Our target was the polymer-forming cytoskeletal protein from Alphaproteobacteria: MSEITYISKEVSVEGVLEADDLKVVVAGSFSGNINANEVILEEGSRFDGEVDARIIVIEGELKGKVKSYQLKVSETARVDGELQTNSIEVASGAEIAGSISRVS

We started from this antibody Fv, with VH and VL each numbered sequentially: VH: EVQLQQSGPELVRPGASMKISCKASGYSLPRTRFNWVKQSHGKNLEWIGLIREKNGKPSYNQKFKGKATLTVDKSSSTAYMELLSLTSEDSAVYYCARQDYDRYKPDVMLYWGQGTTLTVSS VL: QAVVTQESALTTSPGETVTLTCRSSTGAIDELSELNWVQEKPDHLFTGLIGGVSKRFPGVPARFSGSLIGDKAALTITGAQTEDEAIYFCALRYGSHWVFGGGTKLTVL

Backbone model:
């Protein structure tokens, strides 16, 4: 239970979420920074800021920066920003504006 | 060069408790995780849990909650596992394995201790 | 409860290529899966080989490689050597937990 932080659909958060090596799921809105092992931006979510995790799955809207080891951009995703990762999977139907580069 | 040195073999009575130590030497990152693994009958491996050196927070396999307690002394880079209410089913070889967590790389339990044999006898 | 399944035993010869597999009961292993390949040599000598699907760590011989084959993870030894005789475990991460497979005993004759 305490290993997953879930931000529900009707919740808006501003700030810094430090989840160490745990999992964060965003169904609502988040503005700021998330640091975790795994972050899922669910379909319908809105994220504005920087997300930094080993595994990032984007199904919702992201504006800003992504830093990860593995990145999945799902068919429902709308991404505007800088994606820095070691590997990326982009589904047909995803929208990406910005840049993609390798994490060093 | 990373080395993990575990405390020596133990022979204990049923119902007792015992504590295994795992001391890391060599340079490591501050985000080290010490994993604990049980090897039964010379083959089967079960993950017991891990402890995060940075903040002392453990994660447990549900099977071992109440059986194992994990702690860490950050100043000496030593992890501890205490096993409670021992029975013959706890007889096994116990390993610590070090995981140097890096968010931008896959992780692995690369470095393992030599194992601690626990024998629980009546 | 997740179960991780591996071949119980395989036999190969020096110079041959051999592939060990690892299957999850909960679904396909894919590029997002967090797994380890670990080698146990005689005298309880455990060493990590591969992190994730394919990342070989420093000091691990180049003949060891990791990949995906269908729904399974695979460890391939290209040009097996007698010193590769060992038990090979895969471990998969489920949340914060790790589950080990039963291990594959590799014999090199």
């Amino acid at each position: 239970m305490s290993e997953i932080t879930y931000i529900s659909k009707e919740v808006s958060v501003e700030g810094v979420l430090e989840a160490d090596d745990l999992k964060v799921v965003v169904a609502g809105s988040f503005s700021g920074n998330i640091n975790a092992n795994e972050v899922i931006l669910e379909e319908g979510s809105r994220f504005d800021g920087e997300v930094d995790a080993r595994i990032i799955v984007i199904e919702g809207e992201l504006k800003g920066k992504v830093k990860s080891y593995q990145l999945k951009v799902s068919e429902t995703a709308r991404v505007d920003g800088e994606l820095q990762t070691n590997s990326i999977e982009v589904a047909s139907g995803a929208e990406i504006a910005g840049s993609i580069s390798r994490v060093s | 060069e990373v080395q993990l040195q575990q405390s020596g073999p133990e022979l204990v009575r049923p119902g007792a408790s015992m504590k295994i130590s795992c001391k890391a030497s060599g340079y490591s990152l501050p985000r080290t995780r010490f994993n604990w693994v049980k090897q039964s009958h010379g083959k089967n491996l079960e993950w017991i849990g891990l402890i995060r050196e940075k903040n002392g927070k453990p994660s447990y396999n549900q099977k071992f909650k109440g059986k194992a307690t994990l702690t860490v002394d950050k100043s000496s880079s030593t992890a501890y596992m205490e096993l409670l209410s021992l029975t013959s089913e706890d007889s096994a070889v116990y390993y610590c394995a070090r995981q140097d967590y890096d968010r931008y790389k896959p992780d692995v339990m690369l470095y393992w201790g030599q194992g601690t044999t626990l024998t629980v006898s009546s | 409860q997740a179960v991780v399944t591996q071949e119980s035993a395989l036999t190969t010869s020096p110079g041959e290529t051999v592939t060990l597999t690892c299957r999850s009961s909960t679904g396909a292993i894919d590029e997002l899966s967090e797994l380890n390949w670990v080698q146990e040599k005689p005298d309880h000598l455990f060493t990590g080989l591969i992190g994730g699907v394919s990342k070989r760590f420093p000091g691990v011989p180049a003949r060891f490689s990791g990949s995906l084959i269908g729904d399974k993870a695979a460890l391939t030894i290209t040009g097996a050597q007698t010193e590769d005789e060992a038990i090979y475990f895969c471990a998969l991460r489920y949340g914060s937990h790790w589950v080990f497979g039963g291990g594959t005993k590799l014999t090199v004759l």

All structures and effects on binding were computed, not measured.

## Step 1: VL E31D and S96Y

We began in VL, where E31 in CDR-L1 made a backbone hydrogen bond with target Q70, and S96 in CDR-L3 hydrogen-bonded to target E3. Together, E31D and S96Y were predicted to impair binding, so the starting design remained the current lead. The complex could not be modelled reliably, leaving it unclear whether the shorter acid or the bulky ring was responsible.

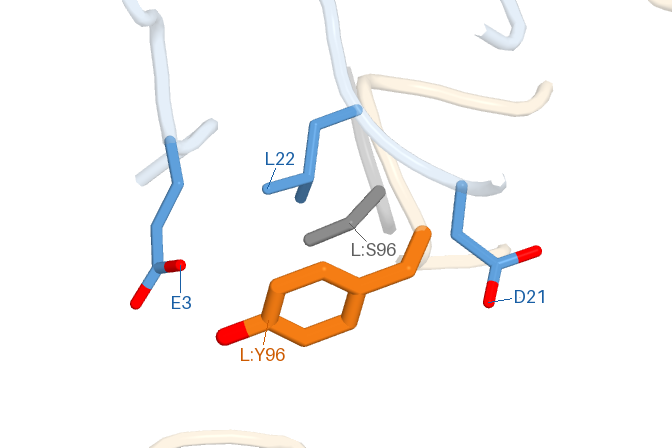
VL S96Y is shown with the old side chain in gray, the new one in orange, and target E3, D21 and L22 in blue. In every panel, a dashed line is a polar contact in that particular model; the text follows the consensus of the predictions, so the two can differ.

## Step 2: VH D102N and Y104W

Over in CDR-H3, VH D102 made a backbone hydrogen bond with target R54, while VH Y104 hydrogen-bonded to target D52 and rested against K67 and V103. With D102N and Y104W, the modelled interaction got much weaker. No dependable structure emerged. Tryptophan lacks tyrosine's hydroxyl and needs more room, though the lost charge at 102 may also have mattered.

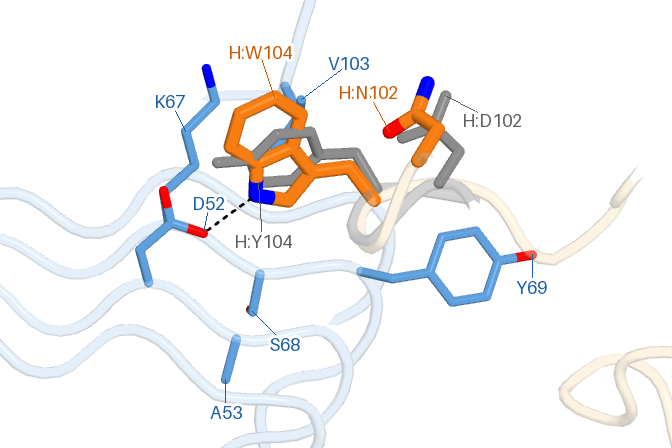
VH D102N and Y104W appear with target D52, K67 and V103.

## Step 3: VH D107Q

VH D107, also in CDR-H3, formed a salt bridge with target R54. Neutralizing it with D107Q was expected to leave affinity about the same, and the mutation was not kept. The glutamine made no lasting contact, and VH Y101 let go of target D21 and N37. However, VL L32 and E34 gained contacts with target R54, which may have compensated.

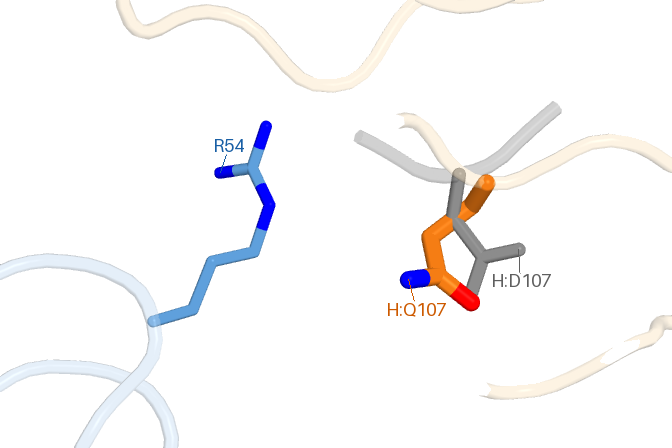
VH D107Q is drawn with target R54.

## Step 4: VH P106W

Next door, VH P106 leaned against target Y69, and P106W swapped its compact ring for a much larger one. This was expected to reduce affinity. The new contacts were uncertain, but tryptophan may have been too bulky for the space.

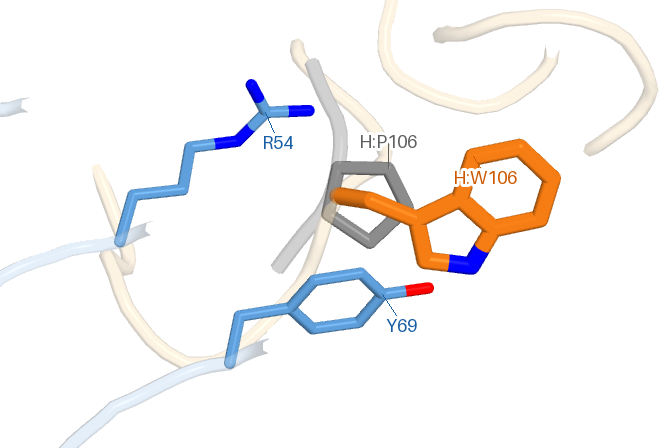
VH P106W is shown with target R54 and Y69.

## Step 5: VH Y104N and P106T

Here, small polar side chains replaced both VH Y104, which touched target D52, K67 and V103, and VH P106, which touched target Y69. The pair was predicted to impair binding severely and gave no trustworthy structure. Losing the tyrosine's broad surface was a plausible cause, although the threonine's effect could not be separated.

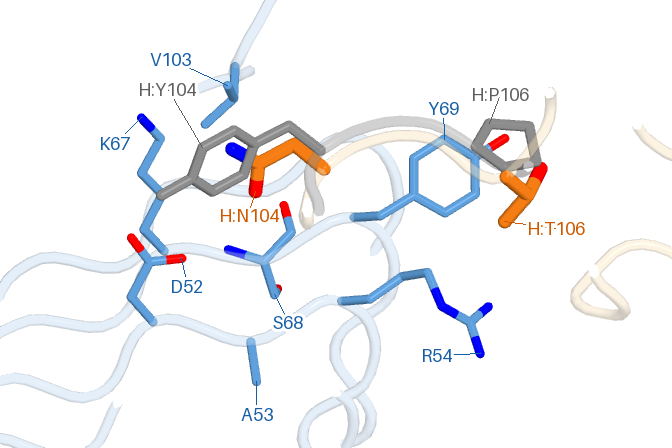
VH Y104N and P106T appear with target D52, K67, Y69 and V103.

## Step 6: VH Y101F

In CDR-H3, VH Y101 lay against target D21, N37 and R54 and hydrogen-bonded to N37. Y101F removed its hydroxyl, and the modelled interaction got weaker. The phenylalanine only grazed target D20 and R54, although VH R103 and Y104 picked up contacts. The hydroxyl had probably helped seat the ring on this polar patch.

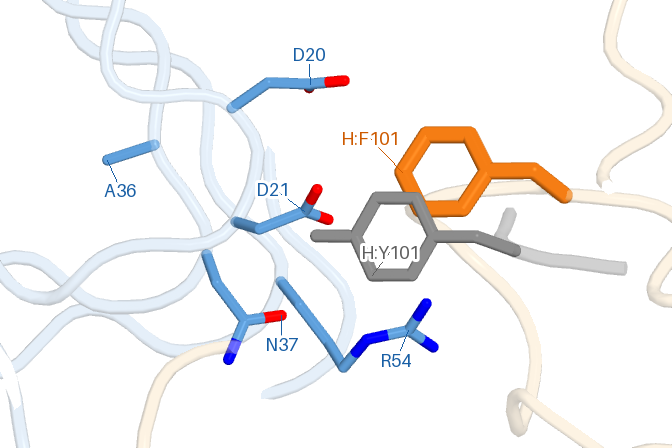
VH Y101F is drawn with target D20, D21, N37 and R54.

## Step 7: VH R103E

VH R103 in CDR-H3 formed salt bridges with target E18 and D52, hydrogen-bonded to the A36 backbone, and lay along D52, A53 and R54. Reversing its charge with R103E was expected to reduce affinity sharply. The antibody could no longer be placed with confidence, and repulsion from the target's acids was the likely reason.

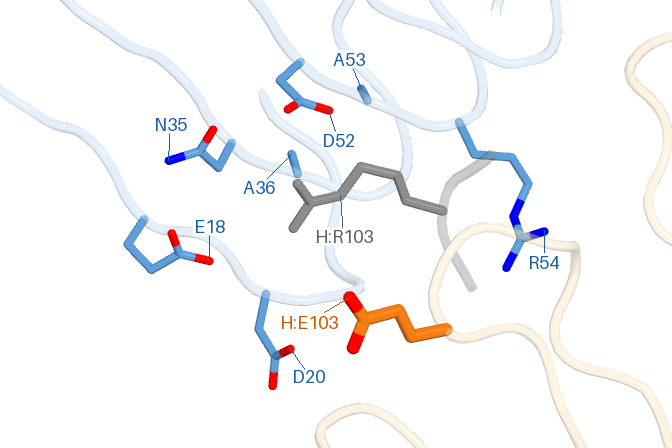
VH R103E is overlaid on the earlier design's complex, with target E18, D20, A36 and D52.

## Step 8: VH N55I and VL S96R

VH N55 in CDR-H2 only brushed target D20, while VL S96 hydrogen-bonded to target E3. With isoleucine and arginine in their respective places, the modelled interaction became far weaker. There were no reliable contacts to explain why. Both large replacements for VL S96 had now fared poorly, hinting at limited room, but neither was tested alone.

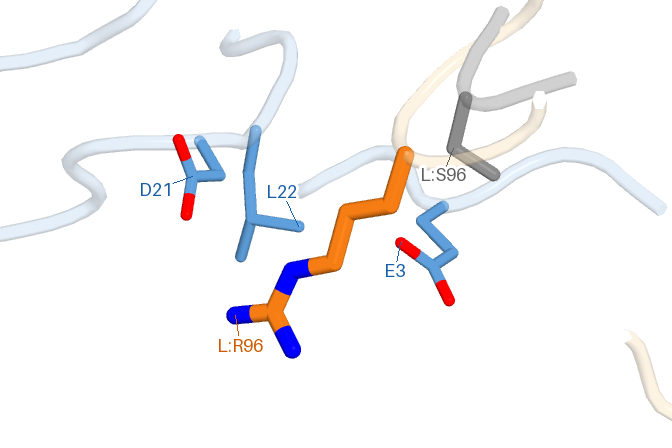
VL S96R is shown with target E3, D21 and L22.

## Step 9: VH P106N

Still on the starting design, we returned to VH P106, beside target Y69. P106N was predicted to improve binding, and this variant became the current lead.

The asparagine kept the Y69 contact and added a hydrogen bond to target R54. Nearby, VH R103 gained a salt bridge to target D20 and hydrogen bonds to N35 and the D52 backbone, while VH Y101 and D102 gave up some contacts. A modest polar side chain apparently suited this spot better than tryptophan, and may have let the loop settle differently.

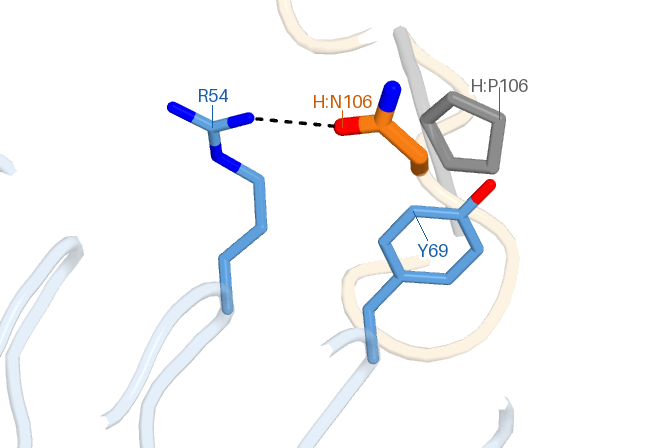
VH P106N appears with target R54 and Y69.

## Step 10: VH L110S and VL E34L

VH L110 in CDR-H3 had no persistent contact with the target, whereas VL E34 in CDR-L1 lay against target R54 and formed a salt bridge with it. Combining L110S with E34L was expected to reduce affinity greatly, and the pair was dropped. The bound arrangement was uncertain. Losing the salt bridge could have contributed, as could losing a leucine that perhaps supported CDR-H3.

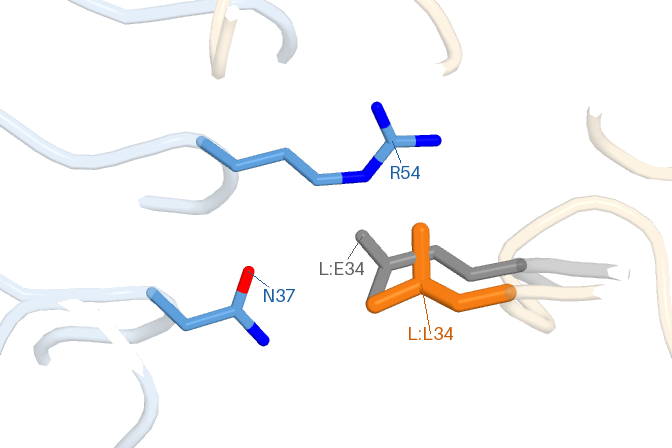
VL E34L is drawn with target N37 and R54.

## Step 11: VH Y104E

In the current lead, VH Y104 hydrogen-bonded to target D52 and nestled against K67, S68 and V103. On its own, Y104E made the modelled interaction much weaker. The glutamate formed a salt bridge with K67 and still touched V103, but lost D52 and S68. The new charge pair seemed a poor substitute for the ring and hydroxyl, especially so near an acidic target residue.

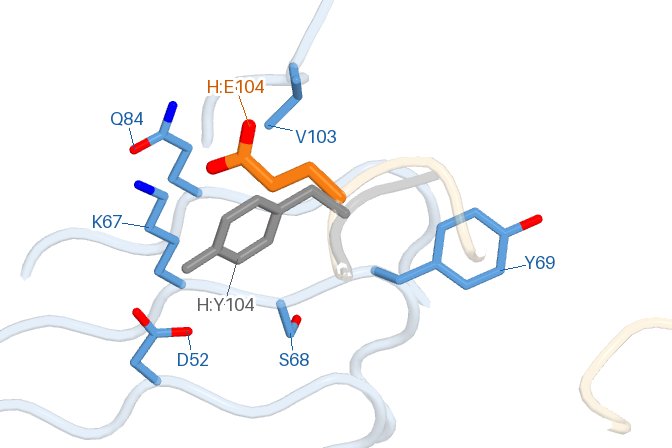
VH Y104E is shown with target D52, K67, S68 and V103.

## Step 12: VH D100N and VL E34L

VL E34L came up again, removing the salt bridge to target R54, this time alongside VH D100N at a CDR-H3 position with no stable target contact. The combination was expected to enhance affinity, and both mutations joined the current lead.

The leucine still rested against R54, VH N100 stayed off the target, and VH Y101 lost its hydrogen bond to target N37. Those contacts did not explain the gain. The contrast with step 10 showed that the partner mutation mattered, without telling us whether E34L helped by itself.

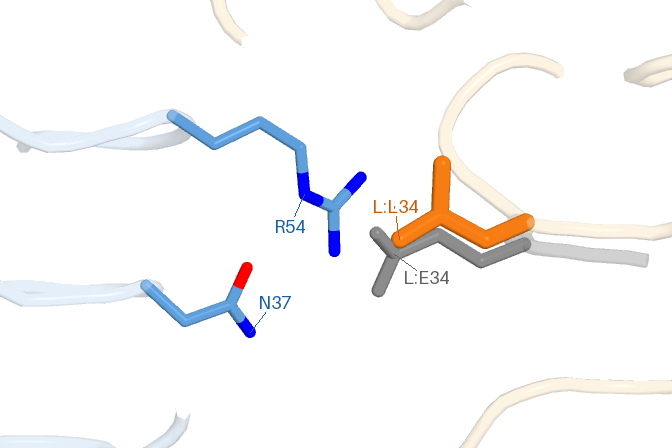
VL E34L appears with target N37 and R54.

## Step 13: VH R103D and VL L34W

By now, VH R103 formed salt bridges with target D20 and D52 and hydrogen-bonded to N35 and the nearby backbone, while VL L34 touched target R54. R103D with L34W was predicted to impair binding badly, and no credible complex emerged. As in step 7, an acid at 103 was probably repelled, though the tryptophan may have added crowding.

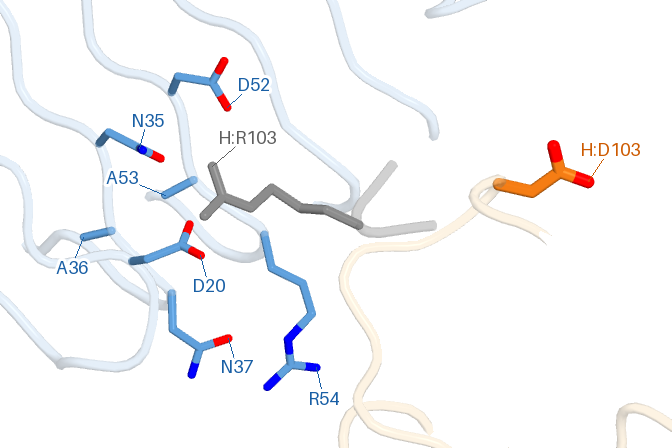
VH R103D is overlaid on the earlier design's complex, with target D20, N35, A36 and D52.

## Step 14: VH Q99E and VL F57V

Neither VH Q99 in CDR-H3 nor VL F57 in CDR-L2 touched the target consistently. With Q99E and F57V, the modelled interaction got stronger, and both were carried forward. The new residues also stayed clear of the target. Elsewhere, VH R31 in CDR-H1 gained a salt bridge to target D52, and VL H97 lost contact with target M1. The benefit was presumably indirect and could not be assigned to either mutation.

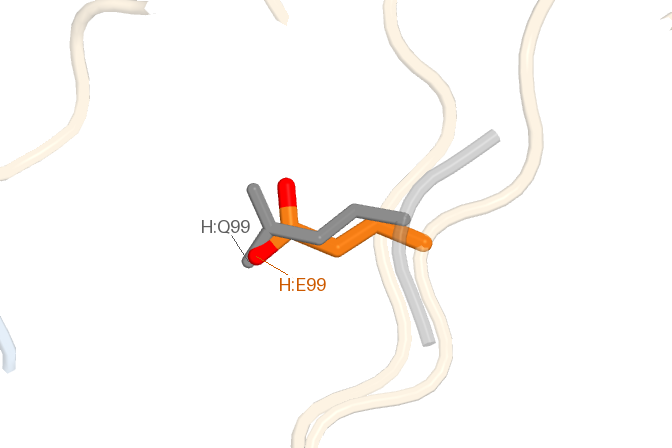
VH Q99E is shown with no target residue near enough to draw.

## Step 15: VH Y104H and N106F

VH Y104 still held target D52, K67, S68 and V103, and VH N106 hydrogen-bonded to target R54 while touching Y69. Y104H with N106F was expected to reduce affinity substantially, so the current lead stood.

The histidine kept the D52 hydrogen bond but no longer reached V103, and the phenylalanine only skimmed R54 and Y69. VH R31 lost its bridge to D52, and VH R103 lost hydrogen bonds to target N35 and the D20 backbone. Together, the mutations may have unsettled the surrounding interface.

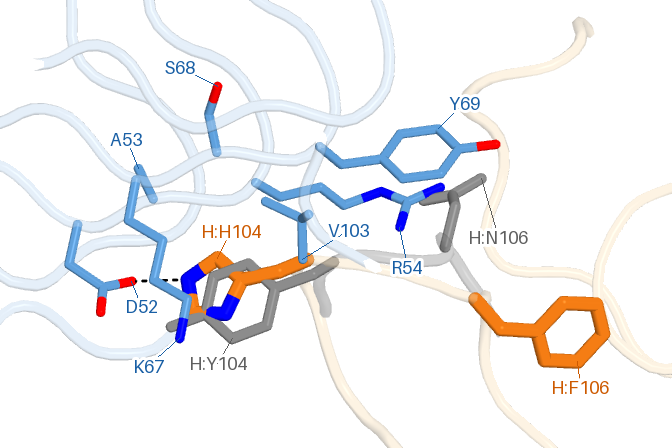
VH Y104H and N106F appear with target D52, R54, K67, Y69 and V103.

## What the predictions favored

The best design carried VH Q99E, D100N and P106N with VL E34L and F57V, and was predicted to bind far better than the start: VH: EVQLQQSGPELVRPGASMKISCKASGYSLPRTRFNWVKQSHGKNLEWIGLIREKNGKPSYNQKFKGKATLTVDKSSSTAYMELLSLTSEDSAVYYCARENYDRYKNDVMLYWGQGTTLTVSS VL: QAVVTQESALTTSPGETVTLTCRSSTGAIDELSLLNWVQEKPDHLFTGLIGGVSKRVPGVPARFSGSLIGDKAALTITGAQTEDEAIYFCALRYGSHWVFGGGTKLTVL

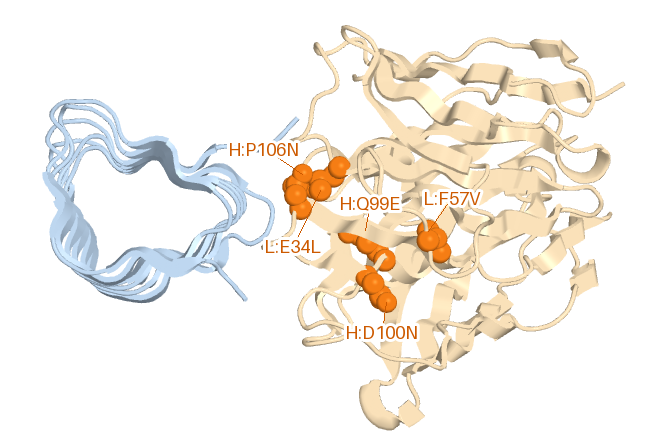
The whole final complex is shown with the target in pale blue, the binder in pale orange, and the changed side chains as orange spheres.

So what did this target want? The predictions favored positive charge facing its acidic D20, D21 and D52. In the confidently modelled final interface, that came from VH R31, R33, R52 and R103 and from VL R93, with R103 also gripping the target's backbone.

They also favored tyrosine at VH 104, offering a hydrogen bond to target D52 and a ring against K67, S68 and V103, and asparagine at VH 106, beside target R54 and Y69. Tyrosine outperformed phenylalanine at VH 101 in the starting design, though its contacts later faded. Around target R54, VL L32 and L34 supplied nonpolar contact, and a salt bridge appeared dispensable.

The things to avoid were acids at VH 103 or 104 and large aromatics at VH 106. On the less direct evidence of paired mutations, the predictions also discouraged other replacements for VH Y104 and bulky side chains at VL 96.